Design review of a nanobody against a Pseudoalteromonas DUF4019 protein

The target was a DUF4019 domain-containing protein from an unclassified Pseudoalteromonas, possibly a single domain of it.

Target sequence: MKKQCVLLVFMVFATFNLQANEEQTAATQWLALVDSGDYSLSWQHSGTFFKENVSQDLWVSKLGEVRNPLGDVKSRQQLNRKTFDSLPQLPKGEYVLLQFNTDFANRSESTETVTLKKSDQKWLVIGYFIQ

Starting nanobody: QVQLVESGGGLVQAGGSLRLSCAASGALFYFHQMTWFRQAPGKEREFVAAVIVLDGSTTYLPSVKGRFTISRDNAKNTVYLQMSSLKPEDTAVYYCGGTLLGPSIRAEDYDYWGQGTQVTVSS

Structure prediction before any mutation:
């Protein structure tokens, strides 16, 4: 009885953490491609709506122009998480916006914004901004 | 690739009004910021007004603040510039631009441009 109650409580907390980690994990895996300079792969691993609206060649060129001068990531901490069930001109669905406070070798306290959409049970990046 | 098309330009007397439109062929959401620039003959493109697509916040060139209003209609993939109290010095080709990665007031940071629409303000 007590062991089963402890297990149930643990399973509830684990489920709660697992759901919160899925979009964060997808974002950090995608960011790792950007951080390593694999800009073509970051485009290839993005969501369909992003790929339909942004050419791969432009994306690779623009990310290089922005990320190369910044240098390596020194730290990245999540600041914010917002959920949406719709975004303008995009299908109704599951959307998450994550913001990070990121220190690069050559610039501190930058804000990275990553937007994800859930498609076919997977979270895919559909937007990335640095400011 | 998304295309931008401006419209609504024309000839107007000083003190008059015009509304410019910028229609996008795809969703505005993937742009961070949409921006109006203008270019008078022999001059570089000048920042006029910007709107952040996600939250609708706006920034204006000081000389147009209070006379011009930028807005967006995300459902129609369209950005507007409502211009009032027009002056001869507002005469220019007006361009719509979009940024992918962050805010900018510099024209060289924009890779998406429309063809422009002429605004002529007569005295």
């Amino acid at each position: 009885m007590k062991k089963q109650c402890v297990l149930l409580v643990f399973m509830v907390f684990a489920t709660f953490n697992l759901q919160a980690n899925e979009e964060q994990t997808a974002a950090t895996q995608w960011l790792a491609l950007v951080d390593s300079g694999d800009y073509s792969l970051s485009w290839q691993h993005s969501g369909t709506f992003f790929k339909e609206n942004v050419s791969q060649d432009l994306w690779v060129s623009k990310l290089g122009e922005v990320r190369n001068p910044l240098g390596d990531v020194k730290s990245r901490q999540q600041l914010n998480r917002k959920t949406f069930d719709s975004l303008p001109q995009l299908p109704k669905g599951e959307y998450v916006l994550l913001q990070f406070n990121t220190d690069f070798a050559n610039r501190s306290e930058s804000t990275e914004t990553v937007t994800l959409k859930k498609s076919d049970q997977k979270w895919l990046v559909i937007g990335y901004f640095i400011q | 690739q998304v295309q931008l098309v401006e419209s609504g330009g024309g000839l107007v007397q000083a003190g008059g009004s015009l509304r410019l439109s910028c229609a996008a062929s795809g969703a505005l959401f993937y742009f961070h910021q949409m921006t109006w620039f203008r270019q008078a003959p022999g001059k570089e493109r000048e920042f006029v007004a910007a709107v952040i697509v996600l939250d609708g916040s706006t920034t204006y060139l000081p000389s147009v603040k209070g006379r011009f209003t930028i807005s967006r209609d995300n459902a129609k993939n369209t950005v507007y510039l409502q211009m009032s109290s027009l002056k001869p010095e507002d005469t220019a080709v007006y361009y719509c631009g979009g940024t992918l990665l962050g805010p900018s007031i510099r024209a060289e940071d924009y890779d998406y441009w429309g063809q422009g629409t002429q605004v002529t303000v007569s005295s």

Residues are numbered sequentially along each chain, not by an antibody scheme. The site on the target combined helical residues between F49 and V66, a loop from L87 to L90, and strand residues including I126 to Q131. All structures and binding effects described here were computed, not measured. Each mutant carried edits to the binder and was compared with the parent sequence, the best design up to that point.

Mutant 1. L101M/D111P changed two CDR3 residues. L101 lay against the target's W59, K62, L63, V66 and Y128, with a backbone hydrogen bond to I130, while D111 touched L58 and formed a salt bridge with K62. Per the model, binding moved neither up nor down, and the parent stayed. Methionine kept all of leucine's contacts except Y128, and proline gave up the salt bridge, which suggested that it was dispensable, although new contacts from the binder's Y30 may have compensated.

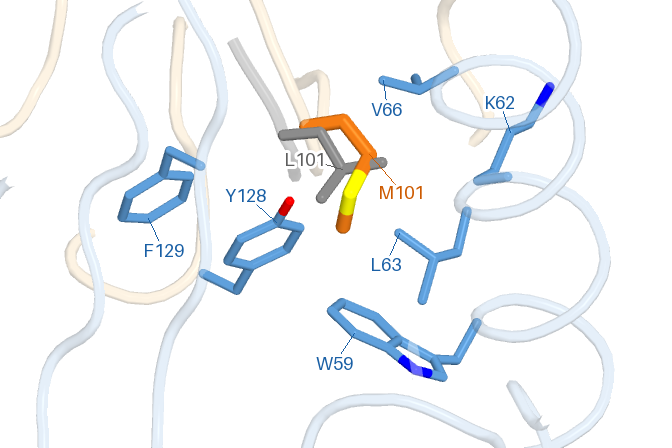
L101M beside W59, K62, L63, V66 and Y128, with the old side chain gray, the new one orange and target residues blue. Here and below, any dashes link polar atoms that lie close in one sampled model; the text counts only contacts that most of the models share.

Mutant 2. L100N replaced a CDR3 leucine resting on the target's V54 and L58. Predicted affinity fell far below the parent's. The model could not place this mutant reliably. A polar amide was probably a poor partner for two aliphatic side chains.

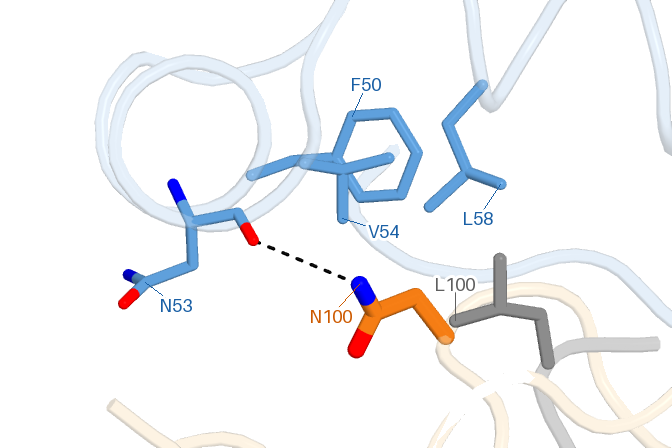
L100N with the target's F50, N53, V54 and L58.

Mutant 3. Y30R altered a CDR1 tyrosine that touched the target's N53 and V54 and hydrogen-bonded to the N53 backbone. In silico, the edit lowered affinity. No dependable pose emerged, though a long, charged side chain may have been hard to accommodate beside V54.

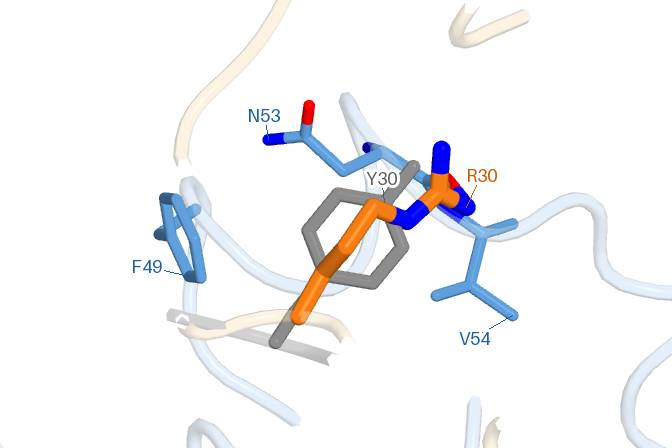
Y30R with the target's F49, N53 and V54.

Mutant 4. P103A/Y112M changed CDR3 residues that met the target's Q131 and L58, respectively. With these edits, predicted binding came out about equal, so the parent was retained. Alanine made no lasting contact, methionine only grazed L58, and the binder's L101 lost its bond to I130. Either these contacts mattered little or gains by the binder's Y30 at the target's F49 and F50 offset them.

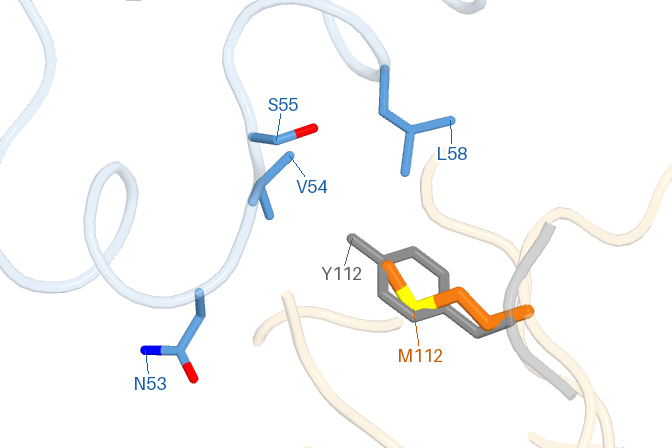
Y112M with the target's N53, V54, S55 and L58.

Mutant 5. F31D/L100Y combined edits at CDR1's F31, which brushed the target's F129, and L100, which sat on V54 and L58. Per the model, binding moved downward. The pose was too uncertain to interpret. Either the new charge or tyrosine's bulk could have been responsible.

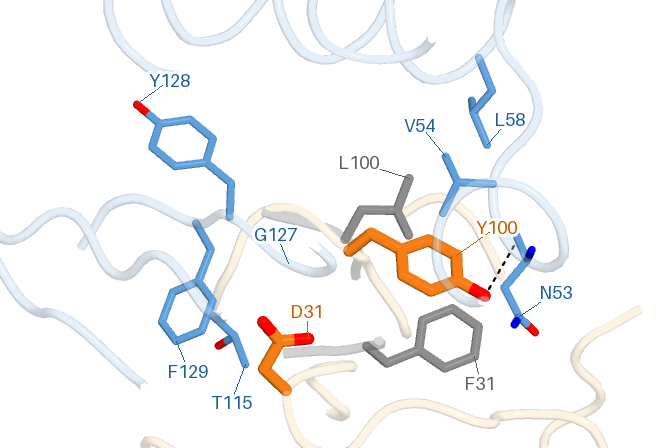
L100Y and F31D with the target's V54, L58, Y128 and F129.

Mutant 6. Y30S shortened the binder residue lying on the target's N53 and V54. Computed affinity roughly matched that of the parent, which stayed. Serine only skimmed F49 and N53, while the binder's N77 gained a hydrogen bond to the target's Q89. The tyrosine ring apparently contributed little that could not be replaced.

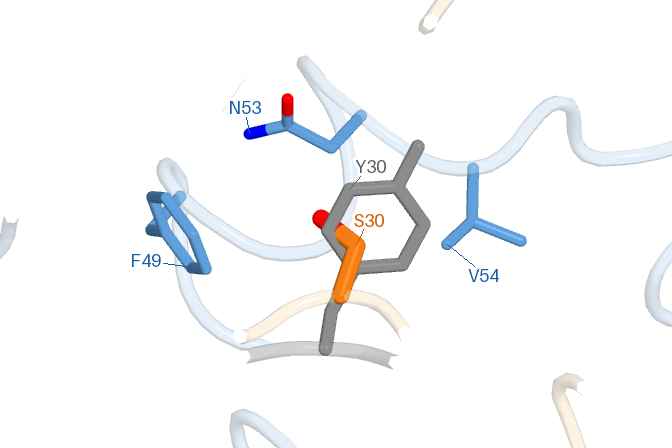
Y30S with the target's F49, N53 and V54.

Mutant 7. F31K/Y112T replaced two binder aromatics, one glancing off the target's F129 and the other resting on L58. In silico, the pair lowered affinity sharply, and the model found no convincing pose. Both charged substitutions at position 31 had now accompanied losses, but neither had been tested alone.

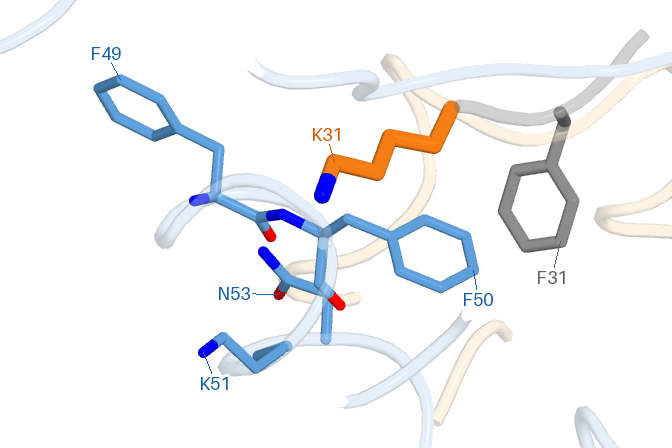
F31K with the target's F49, F50, K51 and N53.

Mutant 8. F31L/G102R edited CDR1 and CDR3 residues that made only marginal contact with the target's F129 and I130, respectively. With these edits, predicted binding came out far stronger, and the mutant became the parent sequence. Leucine had no steady target contact, while arginine lay against V66. Its long aliphatic stem may have covered surface that glycine left open, but this mutant could not apportion the gain.

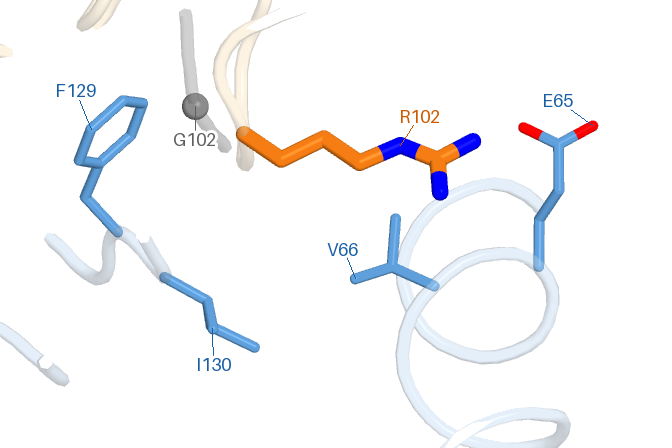
G102R with the target's E65, V66, F129 and I130.

Mutant 9. R102Q exchanged the binder's arginine on the target's V66 for a neutral amide. Per the model, binding moved downward. Glutamine still touched V66, so that contact alone did not explain arginine's advantage. Length or positive charge near the target's E65 may have mattered, although no salt bridge was seen.

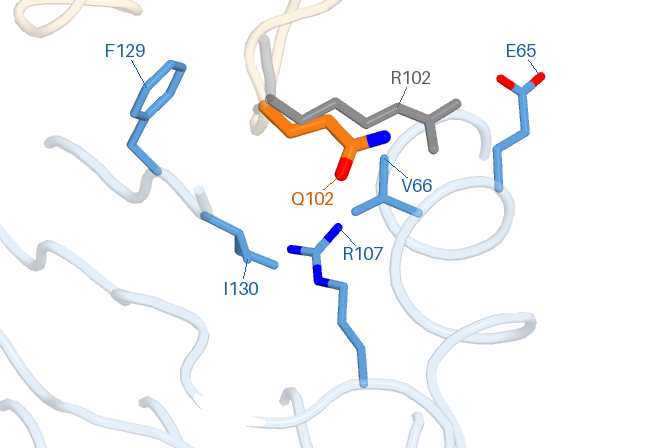
R102Q with the target's E65, V66, R107 and I130.

Mutant 10. P103I replaced a CDR3 proline that, in this parent, touched the target's F129 and Q131. Predicted affinity decreased steeply. Isoleucine kept only Q131, and the binder's D109 and D111 lost their contacts with the target's K62 and L58, respectively. Since alanine had been tolerated in an earlier pair, the branched side chain may have disturbed the loop.

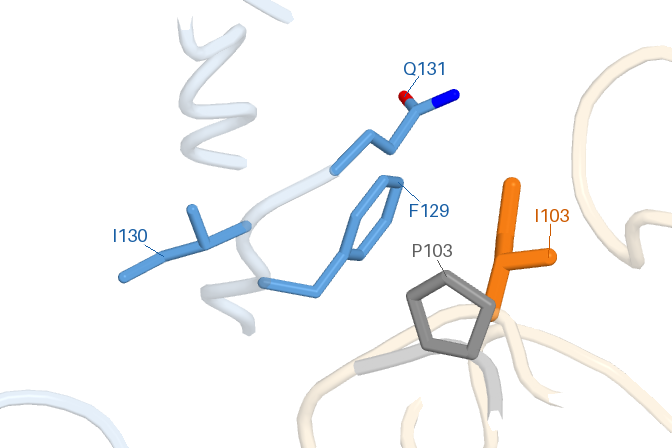
P103I with the target's F129, I130 and Q131.

Mutant 11. G26F/F29D changed CDR1 at G26, which grazed the target's N53 and Q89, and F29, which had no stable contact in this parent. In silico, affinity dropped greatly. Phenylalanine reached N53 and aspartate barely met L87, P88 and F129, while the binder's N74 and P103 lost contacts. A charge on that nonpolar surface was a plausible cause, as was the new ring's bulk.

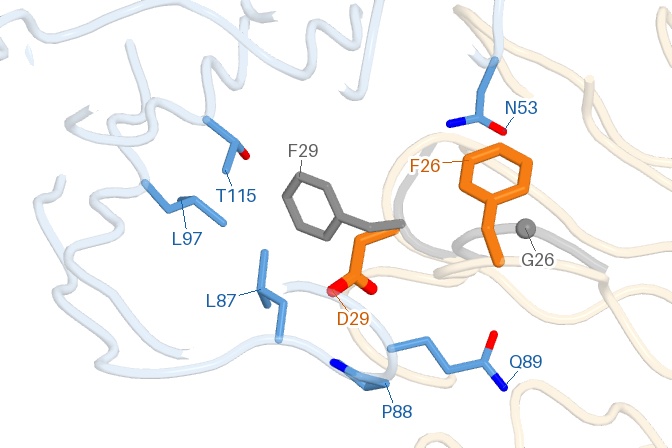
F29D and G26F with the target's N53, L87, P88 and Q89.

Mutant 12. Y30I/D109Y altered Y30, now on the target's F50 and N53, and CDR3's D109, whose backbone hydrogen-bonded to K62 while its charge lay near E65. With the pair, modelled binding came out much weaker. Isoleucine retained only N53, and tyrosine scarcely touched K62. Any relief of charge repulsion was apparently outweighed, perhaps by the lost hydrogen bond and packing.

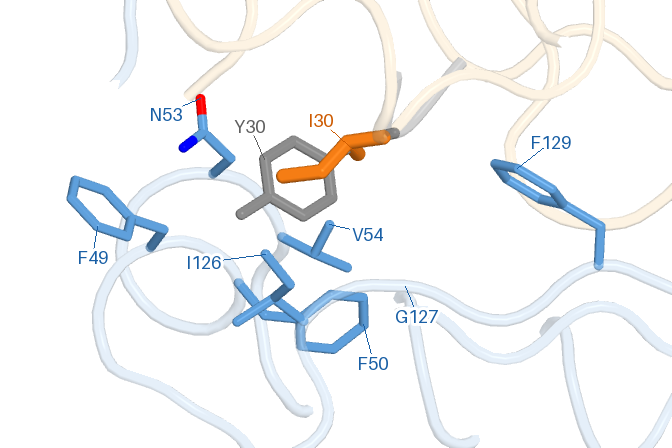
Y30I with the target's F49, F50, N53 and V54.

Mutant 13. Y30I/R102F changed the binder residues lying on the target's F50 and N53 and on V66. Per the model, binding moved downward. Isoleucine touched N53 and V54 but again missed F50, and phenylalanine covered V66 and I130. The extra nonpolar contact evidently did not make up for losing tyrosine, arginine or both.

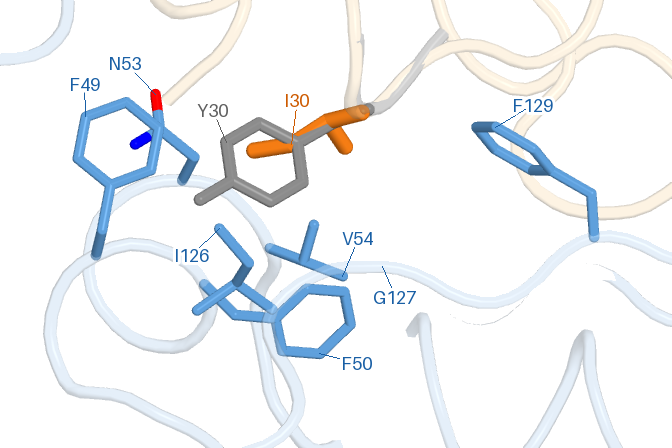
Y30I with the target's F50, N53, V54 and I126.

Mutant 14. G26T/Y30L edited two CDR1 residues, the glycine skimming the target's N53 and Q89 and the tyrosine against F50 and N53. Predicted affinity increased, making this the parent sequence. Threonine packed against N53 and hydrogen-bonded to it, leucine reached F49, F50, N53 and V54, and the binder's F29 regained the target's L87. Leucine, branching farther from the backbone than isoleucine, may have fitted the aromatic patch better, though either edit could have contributed.

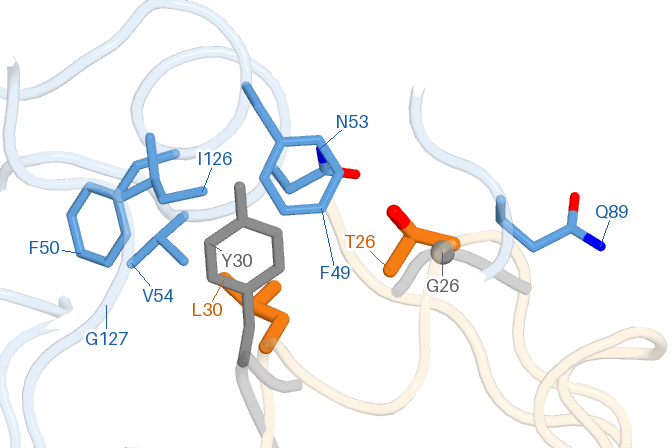
Y30L and G26T with the target's F49, F50, N53, V54 and Q89.

Mutant 15. L30Y restored tyrosine where the binder's leucine touched the target's F49, F50, N53 and V54. In silico, the reversion lowered affinity. Tyrosine gained L90 and a hydrogen bond to the F49 backbone, but lost V54, and the binder's F29 came away from F49. This isolated a benefit from leucine, probably a better fit alongside F29.

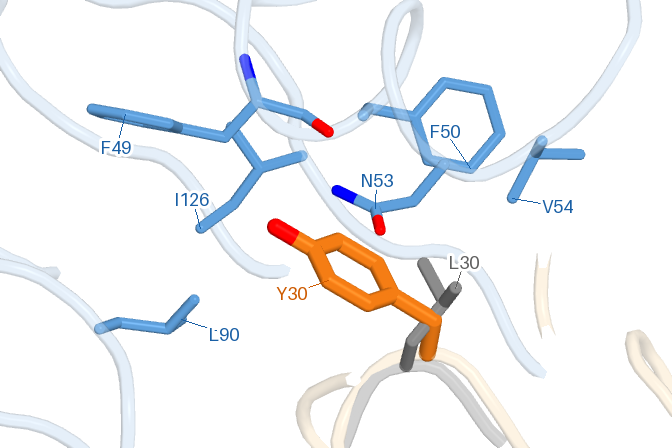
L30Y with the target's F49, F50, N53, V54 and L90.

Mutant 16. T26S/L101F changed the binder's threonine on the target's N53 and its leucine among W59, K62, L63, V66 and Y128. With these edits, predicted binding came out weaker. Serine kept the hydrogen bond but not the packing, phenylalanine retained all of leucine's partners, and the binder's F29 lost the target's F49, L90 and I126. The missing methyl or the larger ring may have shifted CDR1.

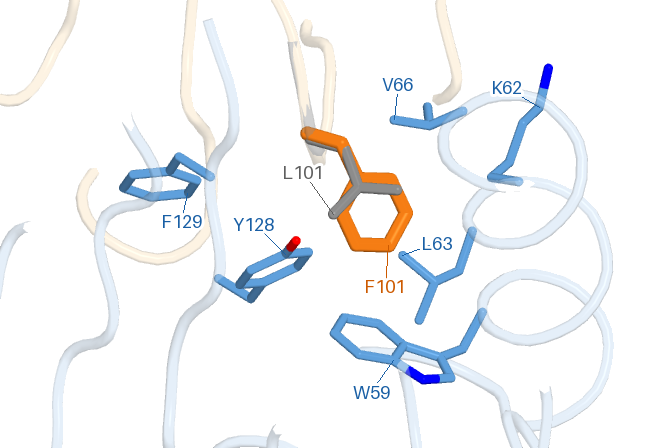
L101F with the target's W59, K62, L63, V66 and Y128.

Mutant 17. T99I replaced a CDR3 threonine with no regular target contact. Per the model, binding moved upward, and the mutant became the parent sequence. Isoleucine made no steady contact either, but the binder's D111 returned to the target's L58. The contacts did not clearly explain the gain, which may have come from better support of the loop.

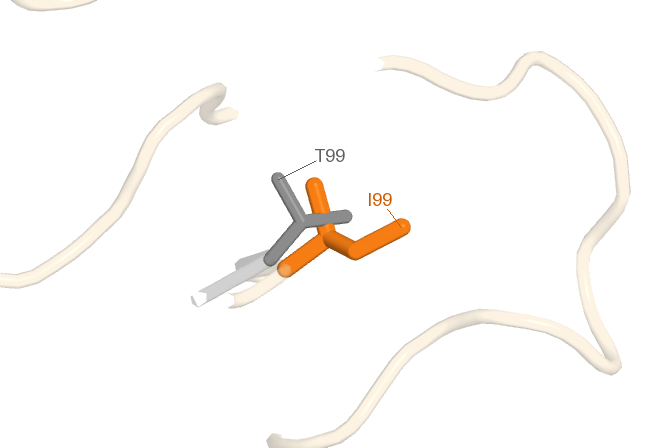
T99I, with no target residue near enough to be drawn.

Mutant 18. L101G/R102P replaced the binder's leucine on the target's W59, K62, L63, V66 and Y128, and its arginine on V66, close to the like charge of K62. Computed affinity decreased. Glycine only brushed K62 and V66 and lost the backbone bond to I130, while proline kept V66. Vacating the hydrophobic patch was a likely cost, though arginine was removed too.

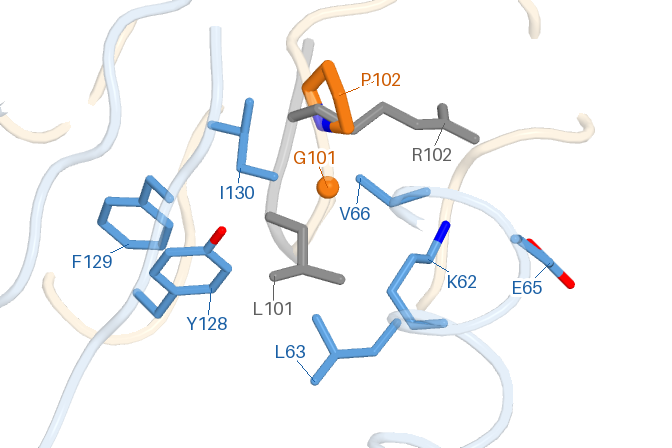
L101G and R102P with the target's K62, L63, V66, Y128 and I130.

The best design was mutant 17, carrying G26T/Y30L/F31L/T99I/G102R. It had a confidently modelled interface and was predicted to bind far more strongly than the start.

Final sequence: QVQLVESGGGLVQAGGSLRLSCAASTALFLLHQMTWFRQAPGKEREFVAAVIVLDGSTTYLPSVKGRFTISRDNAKNTVYLQMSSLKPEDTAVYYCGGILLRPSIRAEDYDYWGQGTQVTVSS

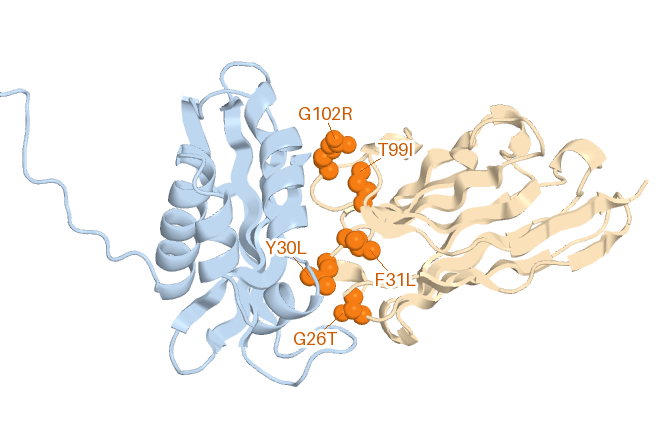
The final complex, with the target pale blue, the binder pale orange and side chains that differ from the start as orange spheres.

The predictions favored a binder that covered two largely nonpolar regions. In CDR3, that meant leucine at 100 on the target's V54 and L58, and an aliphatic side chain at 101 against W59, K62, L63 and V66. Arginine was preferred over glutamine at 102, with proline at 103 and isoleucine at 99 possibly shaping the loop. In CDR1, the favored arrangement put F29 on the target's F49, L87, L90 and I126, leucine at 30 on F49 and F50, and a small hydrogen-bonding threonine at 26 on N53. Framework residues N74, A75 and N77 met the target's P88 and Q89.

The clearest things to avoid, by prediction, were asparagine at binder position 100, arginine at 30 and isoleucine at 103. Charges at 29 or 31, isoleucine at 30, tyrosine at 109, and glycine or phenylalanine at 101 also accompanied losses, but only in paired edits. Side-chain shape appeared to matter more than simply adding a hydrogen bond or a larger ring.